Q: A phenylalanine on one strand of the target, a YmaF family protein from Eubacteriales, meets three aromatic side chains of the starting nanobody. These are the two chains.

Target: MYARNKQPDHDQRPHVHEYRNETSVDDRHRHRMEGITGPVVQVGNSHIHYLCGSTSFDDGHRHFYTDYTGPARYSRDDSHFHEYNGYVAHAGDPLHVHKYHDKTGPAIYSHFY

Starting binder: QVQLQESGGGLVQPGGSLRLSCAASGRTLGDYDASWFRQAPGKEREFVAVAFRLGGATFYADSVQGRFTVSRDDAKNTVYLQMNSLKPEDTAVYYCAIIDPPRSGPQYFYWGQGTQVTVSA

This is the structural model for those sequences.
């Protein structure tokens, strides 16, 4: 008997994901994070994406961040998303950080034109 | 403790090219994502490019996409920024930065001292 299966990483077409989240509340405020991930990076039998950007301007400052997602997680219709979590870089006065944990939107493929 | 030293800045005409270098010491560059930022007078420091440590991945600000190329040579503990088709808007102090690997806590950025790039006729 064979497990019905998934290929180890069956969406290898070039693509990115949108992401949007709010950070934890720290130092009595929070920030929004939003943007587009970097392209596919193959890791073992799956793939990840990098995040890079600056938060919204709140409480008089922004925080820069870089991170990478977890591996692709596939839904029944073969679409997928990635979870991500981490901390933004120190900023503000007093100096502080915020946490984040969320998941990307679905794949956006680079097949136009 | 990590130290980063940028070099290769200078005065160049529009349409010209420069190659910036950032030598790391005190830490092994291969353990970090390495990036470039820039700051023009009176403006916030802005992201330019990052060379991630995994998979040869790179990422660029829209304003430099297609003109700048970031690369890293982990054997020489150095990251580079090749800047082509330079414009007056690229005039800034360019900073190298590396980022602590993710852990169960906040990541710190480590900054170089900067190198001036001036693009004018």
């Amino acid at each position: 008997m064979y497990a019905r299966n998934k290929q180890p990483d069956h969406d290898q077409r070039p693509h990115v994901h949108e992401y949007r989240n709010e950070t934890s509340v720290d130092d009595r405020h929070r920030h929004r994070m939003e943007g587009i991930t970097g392209p596919v990076v193959q890791v073992g039998n799956s793939h990840i994406h990098y995040l890079c950007g600056s938060t919204s301007f709140d409480d008089g400052h922004r925080h820069f961040y870089t991170d990478y997602t977890g591996p692709a997680r596939y839904s029944r219709d073969d679409s997928h998303f990635h979870e991500y979590n981490g901390y933004v870089a120190h900023a503000g006065d007093p100096l502080h950080v915020h946490k984040y944990h969320d998941k990307t939107g679905p794949a956006i493929y680079s097949h136009f034109y | 403790q990590v130290q980063l030293q940028e070099s290769g800045g200078g005065l160049v005409q529009p349409g010209g090219s420069l190659r910036l270098s950032c030598a790391a010491s005190g830490r092994t560059l291969g353990d970090y994502d390495a990036s470039w930022f820039r700051q023009a007078p009176g403006k916030e420091r802005e992201f330019v490019a990052v060379a991630f440590r995994l998979g040869g991945a790179t990422f660029y600000a829209d304003s430099v996409q297609g003109r700048f190329t970031v690369s890293r040579d982990d054997a020489k503990n150095t990251v580079y920024l090749q800047m082509n088709s330079l414009k007056p808007e690229d005039t800034a102090v360019y900073y190298c930065a590396i980022i602590d690997p993710p852990r169960s806590g906040p990541q710190y950025f480590y900054w170089g001292q900067g190198t001036q790039v001036t693009v004018s006729a």

How does the binder sit?

A: Every structure and binding effect here is a computational prediction, with nothing measured. Numbering runs sequentially along each chain, without an antibody scheme. The binder's F37, F47 and F109 surround that phenylalanine, the target's F64. CDR2 lies against the target's Y50 and C52, while CDR3 reaches its Y68, Y87 and H90. Each round's swaps are made in the baseline, the best binder so far.

Q: In the first round, binder F52 rests on target Y50, P106 on target Y87, H90 and V97, and Y108 on target H90. Is complex formation favoured or disfavoured by F52V + P106Y + Y108S?

A: Strongly disfavoured, the prediction says. No reliable pose emerges. Removing two aromatic contacts could be responsible, but the three swaps cannot be separated.

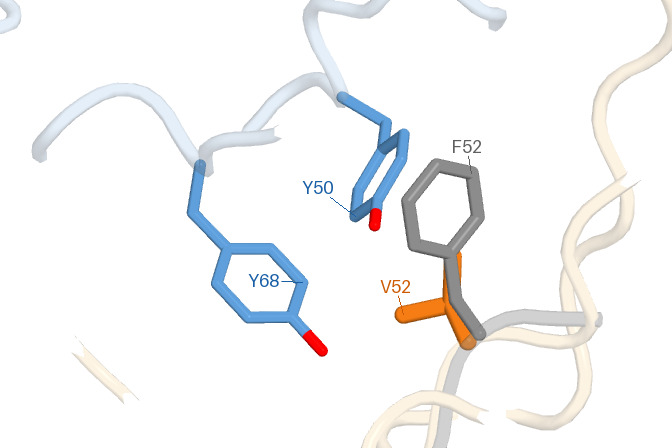
F52V beside target Y50 and Y68, with the old side chain gray, the new one orange and target residues blue. Dashes in these pictures mark polar contacts in a single prediction; some don't hold up in repeat predictions, and the text doesn't count them.

Q: Binder F52 still rests on target Y50, while S104 and G105 graze target Y87. Does F52M + S104K + G105K compromise binding?

A: Yes, predicted binding falls. The pose is again uncertain, so contacts cannot show whether the methionine or either lysine is responsible.

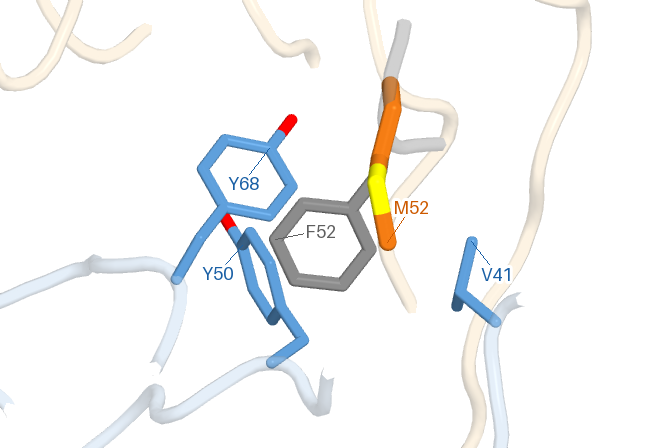
F52M with target V41, Y50 and Y68.

Q: G30 in CDR1 has no steady contact, and Q107 in CDR3 brushes target T66, Y87, A89 and H90. Is G30S + Q107R worse at binding than the baseline?

A: No, it is predicted to be better, and becomes the baseline. R107 hydrogen-bonds to the backbone of target T66 and Y87, lies along Y87, V88 and A89, and pairs backbones with H90. Binder P102 also gains a backbone bond to target Y87. S30 makes no steady contact, so arginine's reach and hydrogen-bond donors are the likelier cause, though the swaps are not isolated.

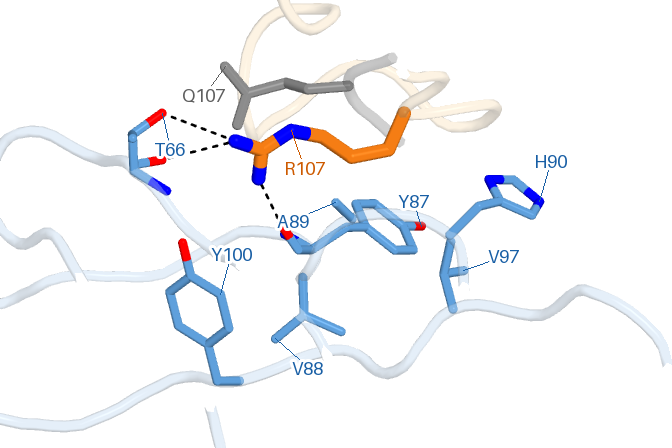
Q107R among target T66, Y87, V88, A89 and H90.

Q: Binder F52 now lies on target Y50, T66 and Y68. L54 touches target Y68 and bonds to it through the backbone, as P106 bonds to target H90. If the baseline acquires F52G + L54I + P106V, which way would binding move?

A: Upward, by prediction, and all three carry forward. I54 keeps leucine's contacts, while G52 and V106 touch the target only lightly. Binder D33 gains a hydrogen bond to target Y50, and both D33 and V50 settle against that ring. Removing the phenylalanine may let them approach, but credit belongs to the set.

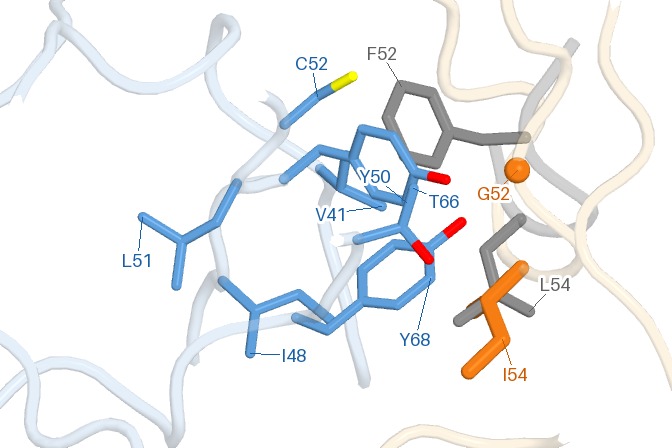
F52G and L54I near target V41, Y50, T66 and Y68.

Q: Binder A57 sits against target Y50 and Y68, R103 forms a salt bridge with target D67, and G105 skims target Y87, H90 and V97. True or false: A57W + R103Y + G105L strengthens binding.

A: False; modelled binding is much weaker. W57 adds a hydrogen bond to target Y68 and L105 leans on target Y87, but the salt bridge goes and binder V50 leaves target Y50. The added bulk apparently cannot repay those losses.

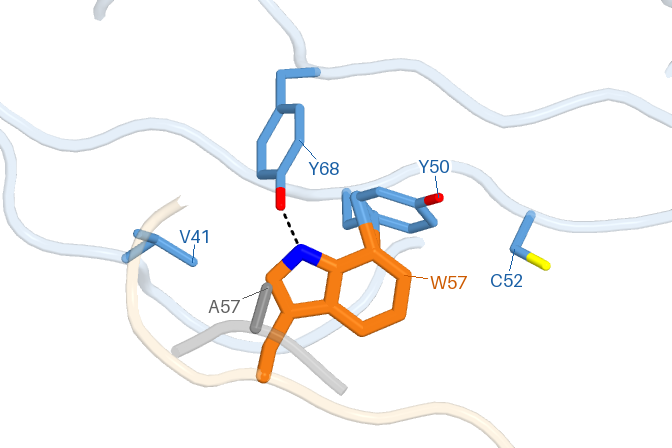
A57W with target V41, Y50, C52 and Y68.

Q: Binder G55 lightly touches target V41, R103 pairs with target D67, and S104 grazes target Y87. Would G55N + R103I + S104G be a gain or a loss?

A: A large predicted loss. N55 bonds to the backbone of target Q42, but I103 and G104 hold nothing steadily, and binder F47 leaves target F64. Both variants that replace R103 lose its salt bridge, suggesting the charge helps, though neither changes it alone.

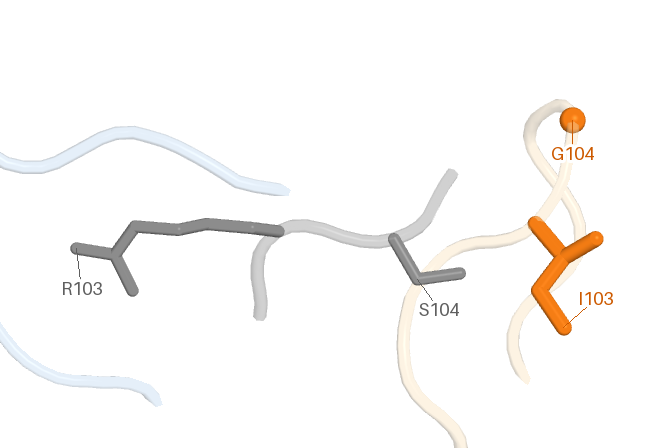
R103I and S104G, with the old binder laid onto the new pose and no target residue near enough to draw.

Q: P101 in CDR3 has no steady contact. Does P101R favour or disfavour the complex?

A: It heavily disfavours it in the model. R101 forms a salt bridge with target D67 and touches Y68, but the pose shifts. Binder D33, F47 and V50 lose their respective contacts with target T66, F64 and Y50. The proline may shape the loop, or the new bridge may pull the binder out of place.

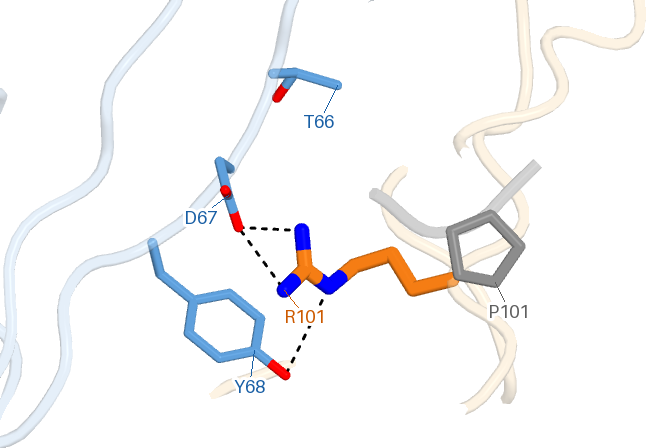
P101R with target T66, D67 and Y68.

Q: Binder I99 rests against target F64. Would I99N compromise binding?

A: Yes, severely, as computed. N99 hydrogen-bonds to target T66, while binder D33 and R107 each lose a bond to that residue. An amide probably suits the edge of the phenylalanine poorly and competes with existing polar partners.

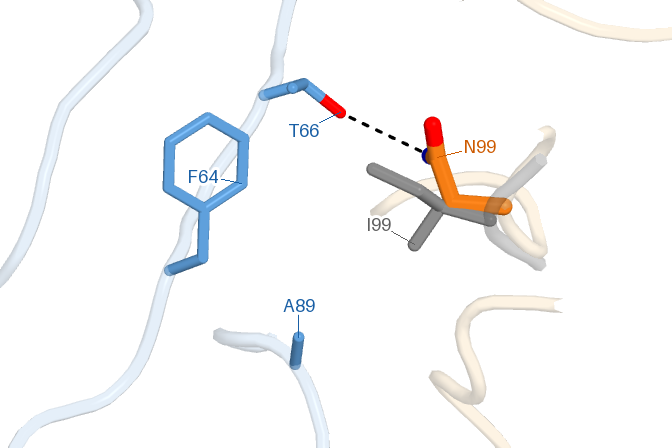
I99N with target F64, T66 and A89.

Q: Binder F59 covers target G38, Y50 and C52, I99 meets target F64, and S104 brushes target Y87. Is F59Y + I99T + S104W worse than the baseline?

A: Yes, it is expected to bind far worse. Y59 bonds to the backbone of target I36 but leaves Y50. T99 only skims target T66, and W104 gains little despite its size. Binder F47 also loses target F64. This fits a preference for a nonpolar residue at 99, although the other swaps may contribute.

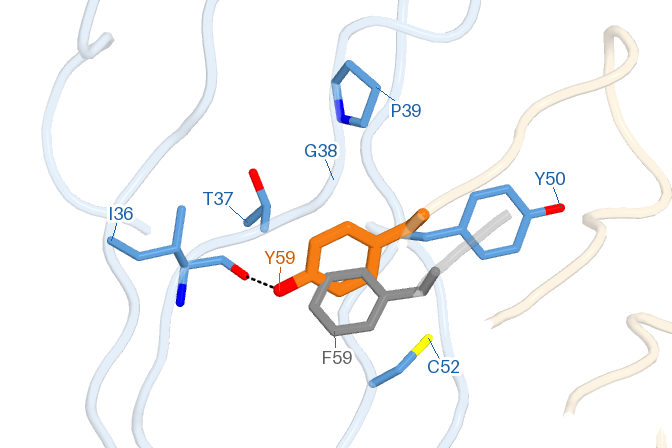
F59Y with target I36, T37, G38, Y50 and C52.

Q: Binder D33 hydrogen-bonds to target Y50 and T66, I54 holds target Y68, and G105 lightly touches target Y87, H90 and V97. Where would D33L + I54Y + G105L send binding?

A: Sharply downward, the model suggests, with no dependable pose. Leucine cannot make aspartate's side-chain hydrogen bonds, which is one plausible cause among the three changes.

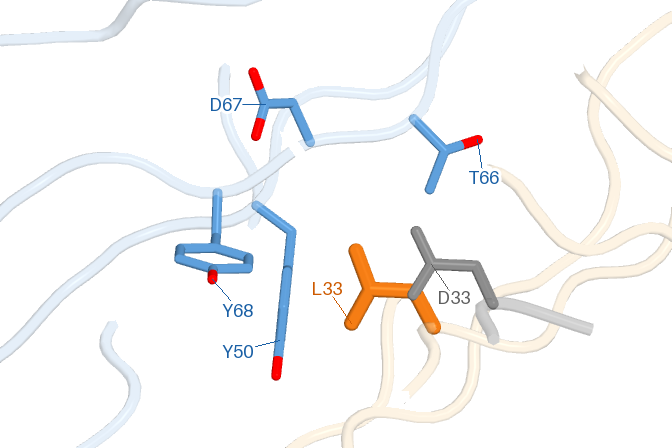
D33L with target Y50, T66, D67 and Y68.

Q: Binder D33 and G105 have those same contacts, and R107 bonds to target T66, Y87 and H90. True or false: D33W + G105Y + R107Y strengthens binding.

A: False; predicted binding drops steeply, and the binder's placement is uncertain. Three large rings replace two hydrogen-bonding charged residues and a glycine, so lost bonds and crowding are both possible.

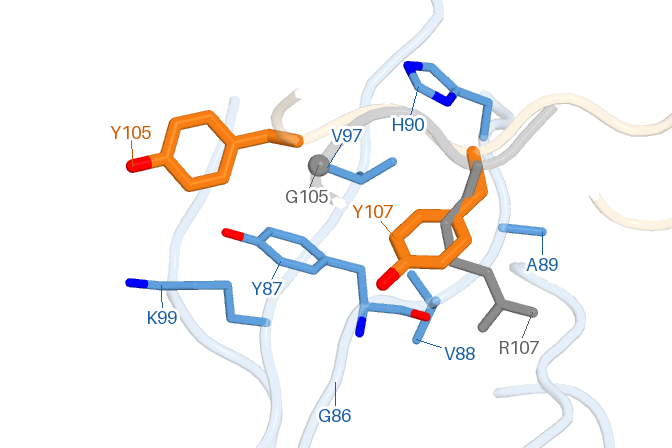
R107Y and G105Y near target Y87, V88, A89, H90 and V97, with the variant laid onto the earlier design's pose.

Q: D100 in CDR3 has no steady contact with the target. Is D100R a gain or a loss?

A: A predicted loss. R100 finds no partner either, and neighbouring I99 comes off target F64. Reversing the charge may disturb the loop, but the contacts say little about why.

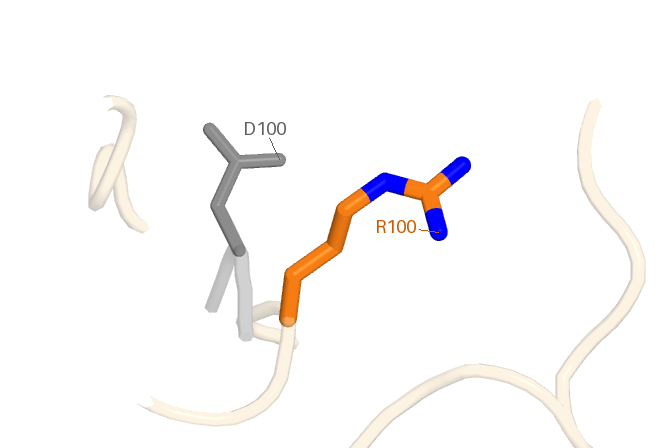
D100R, with no target residue near enough to draw.

Q: Binder P102 touches target D67 and shares a backbone hydrogen bond with target Y87. Is complex formation favoured or disfavoured by P102T?

A: Favoured in the prediction, making this the new baseline. T102 itself has no steady contact. Binder D33 trades its bond to target T66 for bonding and packing with Y68, and E44 settles against target R62, while I99 leaves target F64 and F59 leaves target Y50. A more flexible loop may let the binder reseat, though these exchanges do not clearly explain the gain.

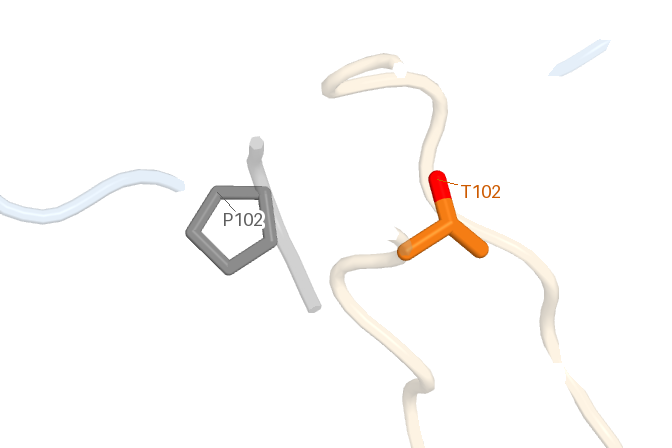
P102T, with the old binder laid onto the new pose and no target residue near enough to draw.

Q: Binder G52 just grazes target Y68. Does G52R compromise binding relative to this baseline?

A: Yes, greatly, according to the model, which finds no trustworthy pose. A long, charged side chain may intrude where binder D33 meets target Y50 and Y68. Size alone is an incomplete explanation, since phenylalanine fits here in earlier designs.

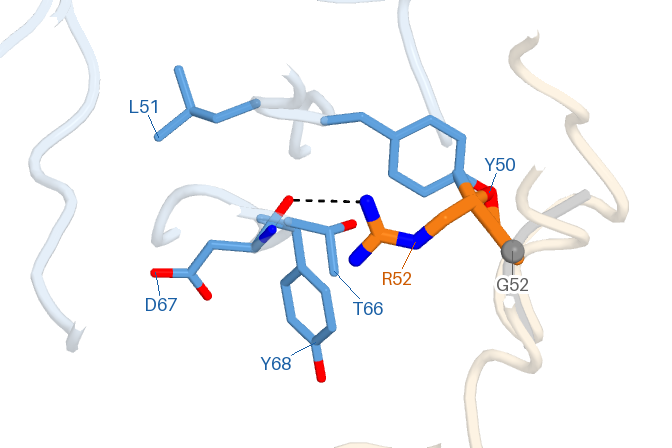
G52R with target Y50, T66, D67 and Y68.

Q: Binder V106 leans on target Y87, and R107 now bonds to the backbone of target T66 and forms a salt bridge with D67. Is V106P + R107Q worse at binding?

A: Yes, far worse by prediction. P106 touches more of the target, covering Y87, H90 and V97, but Q107 makes only glancing contacts, and binder F47 leaves target G53 and F64. Losing arginine's polar grip probably outweighs the extra packing.

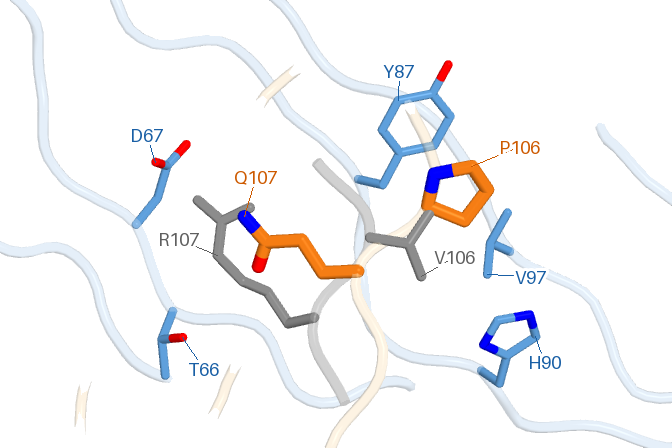
R107Q and V106P with target T66, D67, Y87, H90 and V97.

Q: With binder R107 holding target T66 and D67, which way would R107M alone move binding?

A: Far downward, as modelled. M107 lies against target Y65, T66 and A89 but makes neither the hydrogen bond nor the salt bridge, and binder E44 and F47 lose packing. Methionine has much of arginine's length, so the charged tip appears to be what matters.

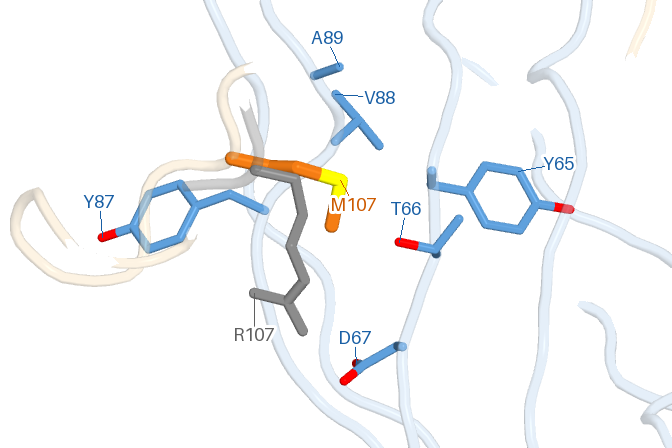
R107M with target Y65, T66, D67, Y87 and A89.

Q: Which design comes out best overall?

A: The one carrying G30S + F52G + L54I + P102T + P106V + Q107R. It is predicted to bind far better than the start, with a confidently modelled interface.

Final binder: QVQLQESGGGLVQPGGSLRLSCAASGRTLSDYDASWFRQAPGKEREFVAVAGRIGGATFYADSVQGRFTVSRDDAKNTVYLQMNSLKPEDTAVYYCAIIDPTRSGVRYFYWGQGTQVTVSA

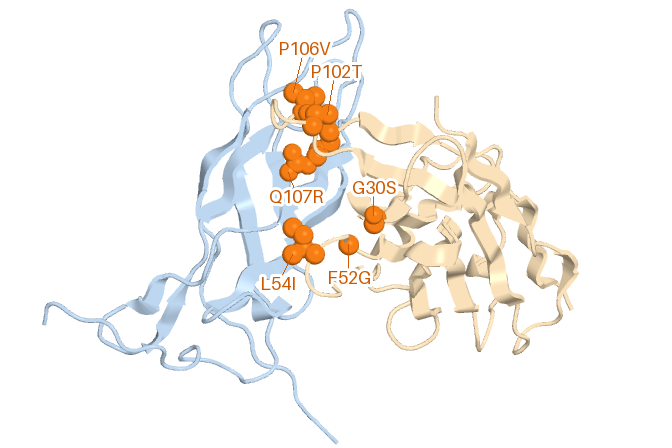
The whole final complex, with the target pale blue, the binder pale orange and side chains that differ from the start as orange spheres.

Q: What does this target want from a binder?

A: The predictions favour an aromatic surround for target F64, supplied by binder F37, F47, F109 and W111, with E44 pairing with target R62 and F59 covering target C52. At target Y50 and Y68, they favour aspartate at binder 33 for hydrogen bonds, V50 and I54 for packing, and glycine at 52, though its benefit is seen only alongside other swaps.

In CDR3, the best-supported preference is arginine at 107, reaching the backbone of target T66 and the charge of D67. The models also favour nonpolar isoleucine at 99, threonine over proline at 102, and keeping D100 and P101, while V106 and Y108 rest on target Y87 and H90.

They disfavour arginine at binder 52, 100 or 101, polar residues at 99, and uncharged replacements at 107. Combinations that replace D33 or R103, or add bulk at 104 or 105, also fare poorly. A new hydrogen bond or salt bridge is no predicted advantage here when it displaces the contacts around it.